# Antibody Fv variants against a PIN family toxin

The target was the PIN family toxin component of a toxin-antitoxin system from the Microgenomates group.

Target sequence: MEDNLPRIVIDTNVIISALVFGGNSKIIIEKLIKREFIAYTSPQLISELLEILLQKFNFSDEMIKKVEVQINSLSHVVYPTVEINIARDRDDNRVLEVAEESESSIIVTGDKDLLSLKVYKNIIIMNPKVFLEIIGN

Starting Fv: VH: EVQLVESGGGLVQPGGSLKLSCAASGFDDDSLLMNWVRQAPGKGLEWVARILSQIMVRDTYYADSVKDRFTISRDDSKNTAYLQMNNLKTEDTAVYYCARPDADTSAVFAYWGQGTLVTVSS VL: QTVVTQEPSLTVSPGGTVTLTCGSSTGAVTTRNQPNWVQQKPGQAPRGLIGSTSDRVSGTPARFSGSLLGGKAALTLSGVQPEDEAEYYCLLTYNGIWVFGGGTKLTVL

None of these binders was made or assayed; all structures and effects on binding are predictions.

## Around target Lys56, Phe59 and Phe21

The first step, L:S52G in CDR-L2, was predicted to be deleterious (H: and L: mark the binder's heavy and light chains, each numbered sequentially). L:Ser52 had rested against target Lys56. The glycine variant could not be placed reliably on the target, so its contacts were unknown. Losing the small side chain or loosening the loop may have been responsible. The starting sequence remained the working design.

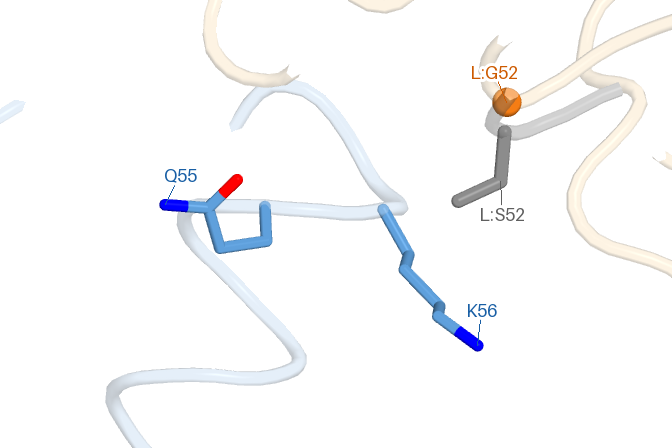
L:S52G beside target Gln55 and Lys56, with the old side chain in gray, the new residue in orange and the target's residues in blue. In every panel, a dashed line is a polar contact in that particular model; the discussion ignores those that don't recur across predictions.

For H:L52K in CDR-H2, the predicted effect was strongly negative, and the replacement was dropped. H:Leu52 had made a hydrophobic contact with target Phe59, whereas the lysine variant gave no trustworthy model of the complex. A plausible cause was the cost of burying a charge against a nonpolar surface.

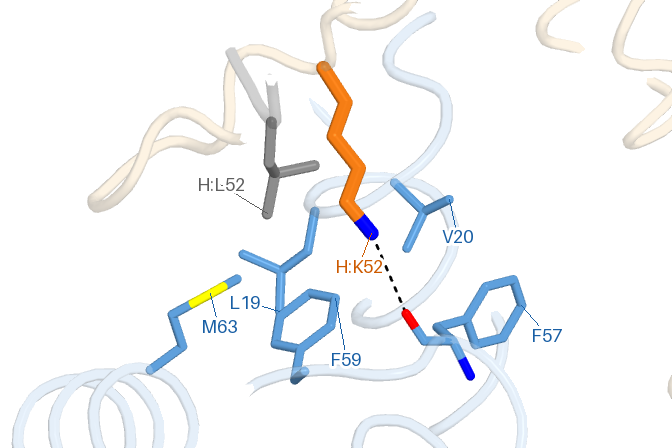
H:L52K with target Leu19, Val20, Phe57, Phe59 and Met63.

H:R100M in CDR-H3 was inferior to the working design by the score and was not kept. H:Arg100 had only grazed target Phe21, and the binding geometry with methionine was uncertain. So marginal a contact did not explain the result, although the arginine may have helped to hold its loop in shape.

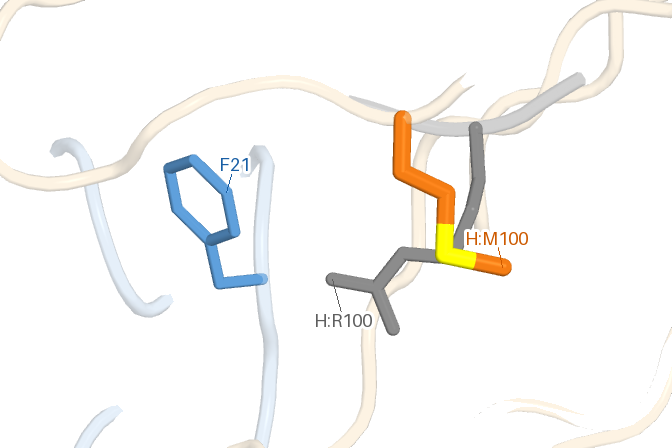
H:R100M near target Phe21.

H:S106Y, in the same loop, was predicted to be highly advantageous and entered the working design. The serine had touched only target Lys56. The tyrosine kept that contact and also reached target Ile16, Phe21, Ile52 and Phe57. Its ring probably covered a hydrophobic patch for which serine was too short and polar. This apparently outweighed the losses elsewhere: H:Ile55 drew away from target Lys26 and Ile29, and L:Gln34 lost its hydrogen bond to the backbone of target Gln55.

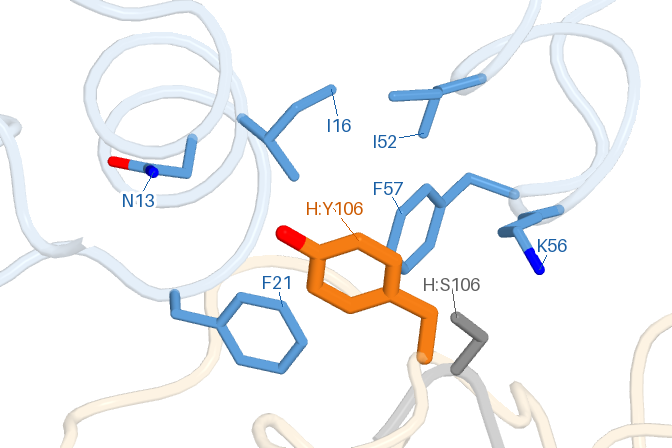
H:S106Y among target Asn13, Ile16, Phe21, Ile52, Lys56 and Phe57.

## CDR-L1, CDR-H2 and CDR-L2

In CDR-L1, L:Q34E was predicted to be damaging, so glutamine stayed. L:Gln34 had formed hydrogen bonds to the backbone of target Leu54 and Asn58. Glutamate still lay against target Gln55, Lys56 and Asn58, but retained only the backbone bond to Asn58. An amide can donate hydrogen bonds while a charged carboxylate can only accept them, which likely made glutamine the better partner for this backbone. The hydrogen bond from L:Thr31 to target Gln55 also disappeared, as did the contact of H:Met56 with target Leu19.

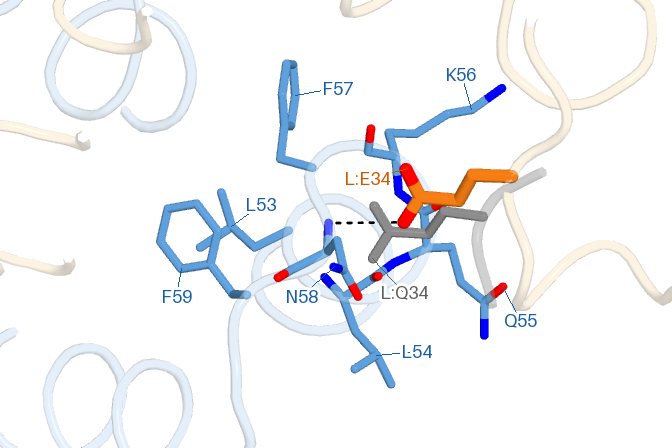
L:Q34E alongside the target segment from Leu53 to Phe59.

The predicted effect of H:Q54M in CDR-H2 was positive, and it was carried forward with H:S106Y. Glutamine had touched target Leu19 and hydrogen-bonded to the backbone of target Ala18. Methionine gave up that bond and settled among target Leu19, Phe59 and Met63, suggesting that a flexible nonpolar side chain suited this spot better than an amide. H:Ile55 also regained its contacts with target Lys26 and Ile29. In exchange, H:Arg50 no longer packed against target Asn58, H:Met56 left target Leu19, and H:Tyr61 lost its hydrogen bond to target Ser60.

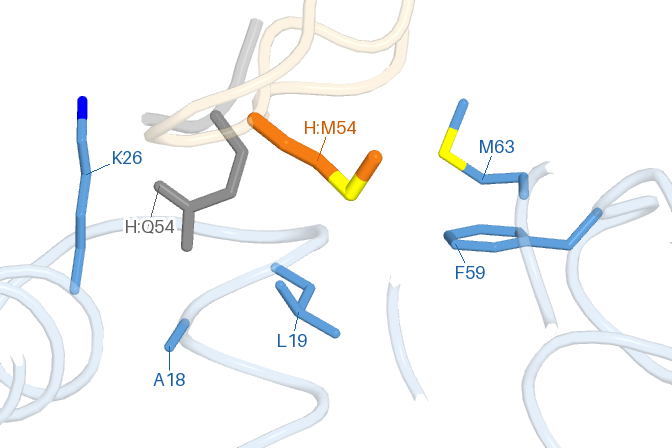
H:Q54M with target Ala18, Leu19, Lys26, Phe59 and Met63.

The next step, L:D55E in CDR-L2, was inferior by the score and was set aside. Both aspartate and glutamate formed a salt bridge with target Lys56, so the contacts offered no explanation. The longer side chain may have been harder to accommodate while making the same interaction.

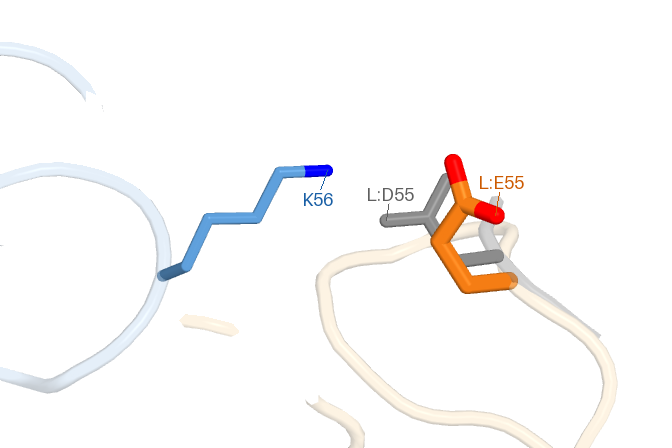
L:D55E next to target Lys56.

## CDR-L3 and target Asn58

L:I97Y was predicted to be neutral, which left the working design unchanged. Isoleucine and tyrosine alike made only glancing contact with target Asn58. The aromatic ring seemed to find no additional target surface to cover from this position.

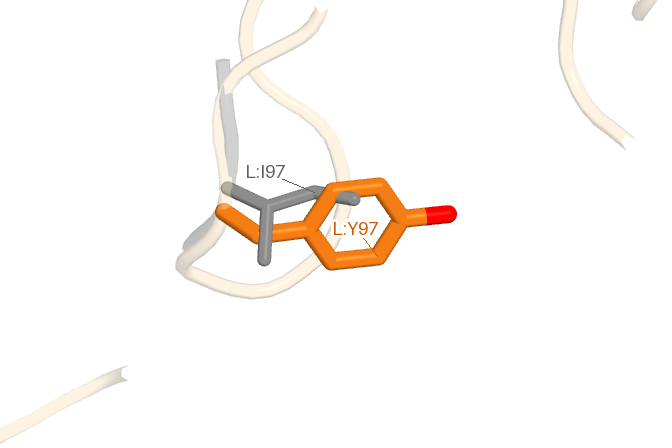
L:I97Y, with no target residue near enough to be drawn.

L:T93G was superior by the score and joined the working design. Threonine had packed against target Asn58 and hydrogen-bonded to it, while glycine hardly reached it. Elsewhere, H:Met54 gained a contact with target Val67, and the framework residue H:Tyr61 came to lie against target Ser60 and hydrogen-bond to it. L:Gln34 lost its contact with target Lys56. Removing the side chain may have relieved crowding around target Asn58 and let the rest of the interface seat more comfortably, even at the price of a direct hydrogen bond.

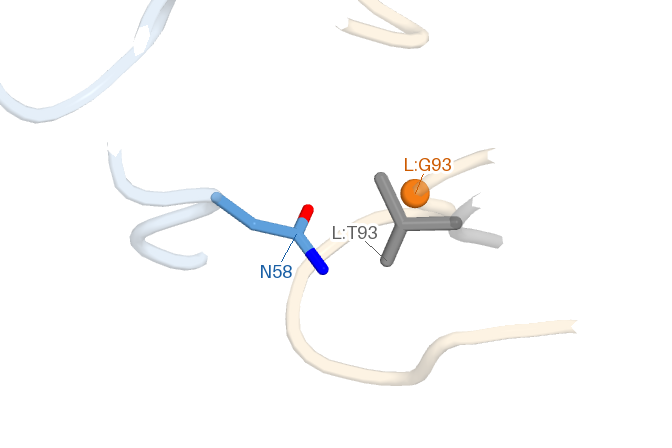
L:T93G beside target Asn58.

At the neighboring position, L:Y94D made no appreciable difference by the score and was not adopted. The tyrosine had scarcely met target Asn58. With aspartate, the backbones of L:Asp94 and L:Asn95 both hydrogen-bonded to that residue, while H:Met54 lost target Val67. The new bonds did not involve the carboxylate, and any gain from them may have been offset by the lost packing.

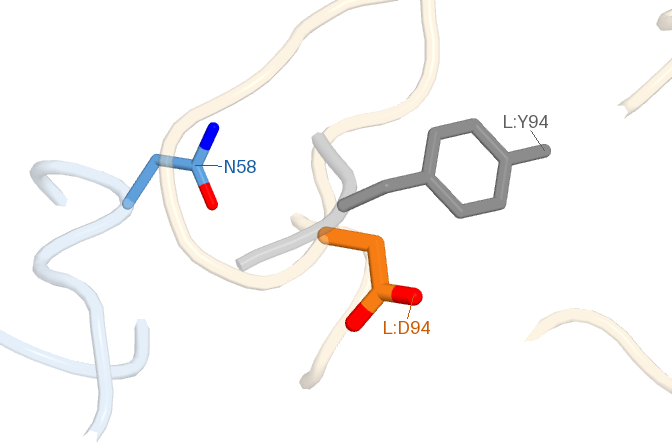
L:Y94D near target Asn58.

L:G96S was predicted to be tolerated but of no benefit, and glycine was retained. The backbone of L:Gly96 had already hydrogen-bonded to target Asn58. Serine preserved that bonding and added side-chain hydrogen bonds to the backbone of target Asn58 and Ser60. However, H:Met54 no longer packed against target Val67, nor H:Tyr61 against target Ser60. Hydrogen bonds at an interface often just replace bonds to water, which may be why these yielded no net advantage.

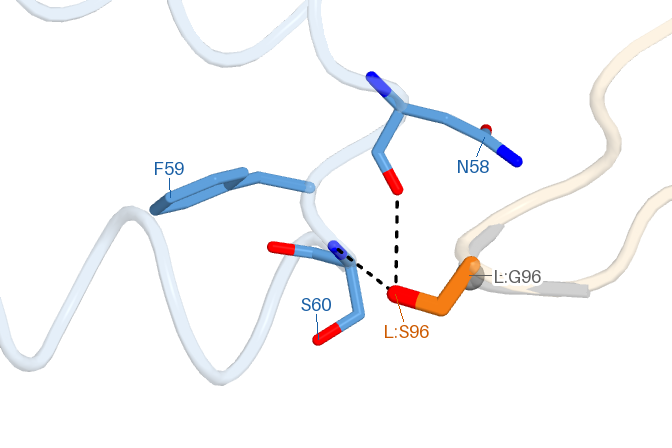
L:G96S with target Asn58, Phe59 and Ser60.

## Target Phe21 and the Lys56 to Asn58 segment

H:P101M in CDR-H3 was predicted to be severely deleterious and was discarded. Proline had sat against target Phe21, and methionine extended that contact to target Val20 and Phe57. Further contacts appeared between H:Leu32 and target Phe21, H:Val57 and target Lys66, and L:Gln34 and target Lys56. Meanwhile H:Tyr106 lost target Ile52, H:Met54 lost target Val67, and H:Met56 lost target Ile33. The contacts alone did not account for so large a penalty. Proline's rigid ring may have maintained a loop shape that the longer, flexible methionine disturbed.

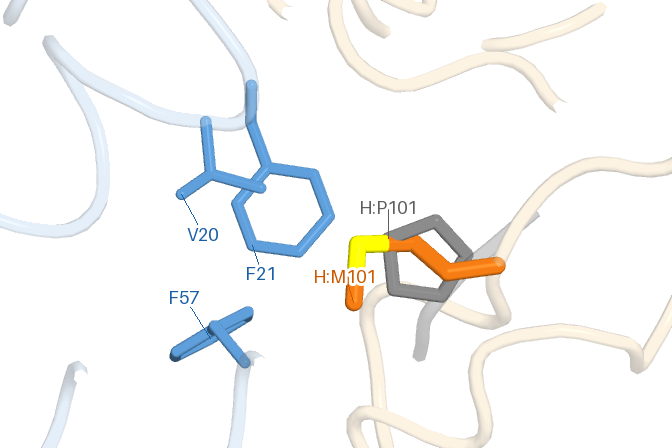
H:P101M with target Val20, Phe21 and Phe57.

Back in CDR-L3, L:G93L was far inferior by the score, so the working design kept glycine. Leucine pressed against target Asn58, which glycine had only skimmed, and L:Gln34 recovered its hydrogen bond to the backbone of target Gln55 and its contact with target Lys56. In the heavy chain, H:Arg50 lost its bond to the backbone of target Asn58, and H:Met54 and H:Met56 parted from target Val67 and Ile33, respectively. With glycine ahead of both threonine and leucine, bulk here seemed to interfere with the seating of CDR-H2.

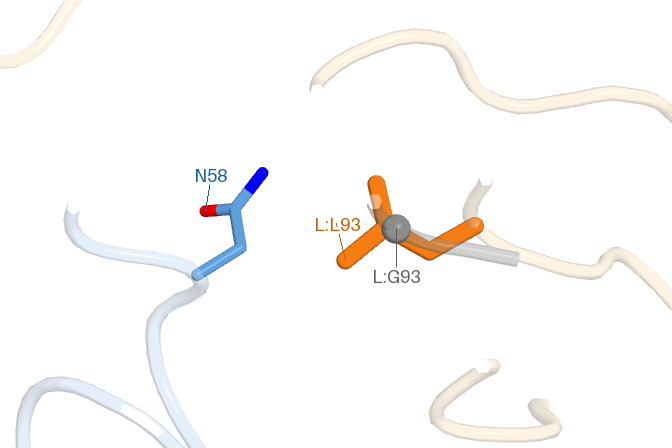
L:G93L beside target Asn58.

L:D55G in CDR-L2 was predicted to be neutral and was not carried forward. The salt bridge to target Lys56 vanished, glycine made no lasting contact with the target, and H:Met54 lost target Val67. The salt bridge therefore seemed to contribute little overall. The earlier penalty for glutamate more likely reflected the fit of a longer side chain than any need for this charge pair.

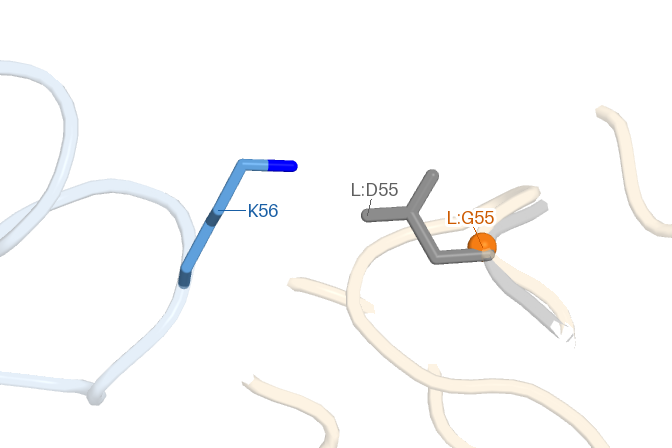
L:D55G next to target Lys56.

## The whole interface

The best design overall carried H:Q54M + H:S106Y + L:T93G. It was far superior to the starting Fv by the score, and its interface was modelled with confidence.

Final Fv: VH: EVQLVESGGGLVQPGGSLKLSCAASGFDDDSLLMNWVRQAPGKGLEWVARILSMIMVRDTYYADSVKDRFTISRDDSKNTAYLQMNNLKTEDTAVYYCARPDADTYAVFAYWGQGTLVTVSS VL: QTVVTQEPSLTVSPGGTVTLTCGSSTGAVTTRNQPNWVQQKPGQAPRGLIGSTSDRVSGTPARFSGSLLGGKAALTLSGVQPEDEAEYYCLLGYNGIWVFGGGTKLTVL

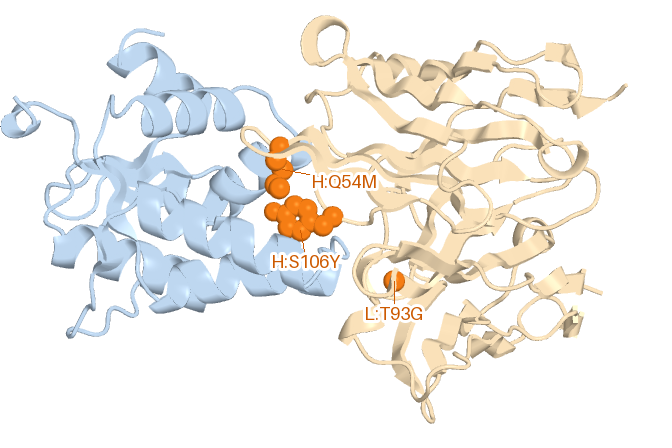
The final complex, with the target in pale blue, the binder in pale orange and the replacements H:Q54M + H:S106Y + L:T93G as orange spheres.

The predictions favored nonpolar side chains over the target's hydrophobic surface. Tyrosine at H:106 covered the patch around target Ile16, Phe21, Ile52 and Phe57, with proline preferred at H:101 beside target Phe21. Methionine at H:54 lay against target Leu19, Phe59, Met63 and Val67, and leucine at H:52 shared target Phe59. H:Asp30 and H:Leu32 added backbone hydrogen bonds to target Phe21 and Val20, although neither position was varied.

Along target Leu54 to Asn58, the predictions favored a hydrogen-bond-donating glutamine at L:34, serine over glycine at L:52, and the room left by glycine at L:93. Either aspartate or glycine served at L:55.

They disfavored lysine at H:52, glutamate at L:34 or L:55, bulk at L:93, and methionine in place of H:Arg100 or H:Pro101. Additional hydrogen bonds from CDR-L3 brought no predicted gain. The favored binder covered the hydrophobic patches while leaving space around target Asn58.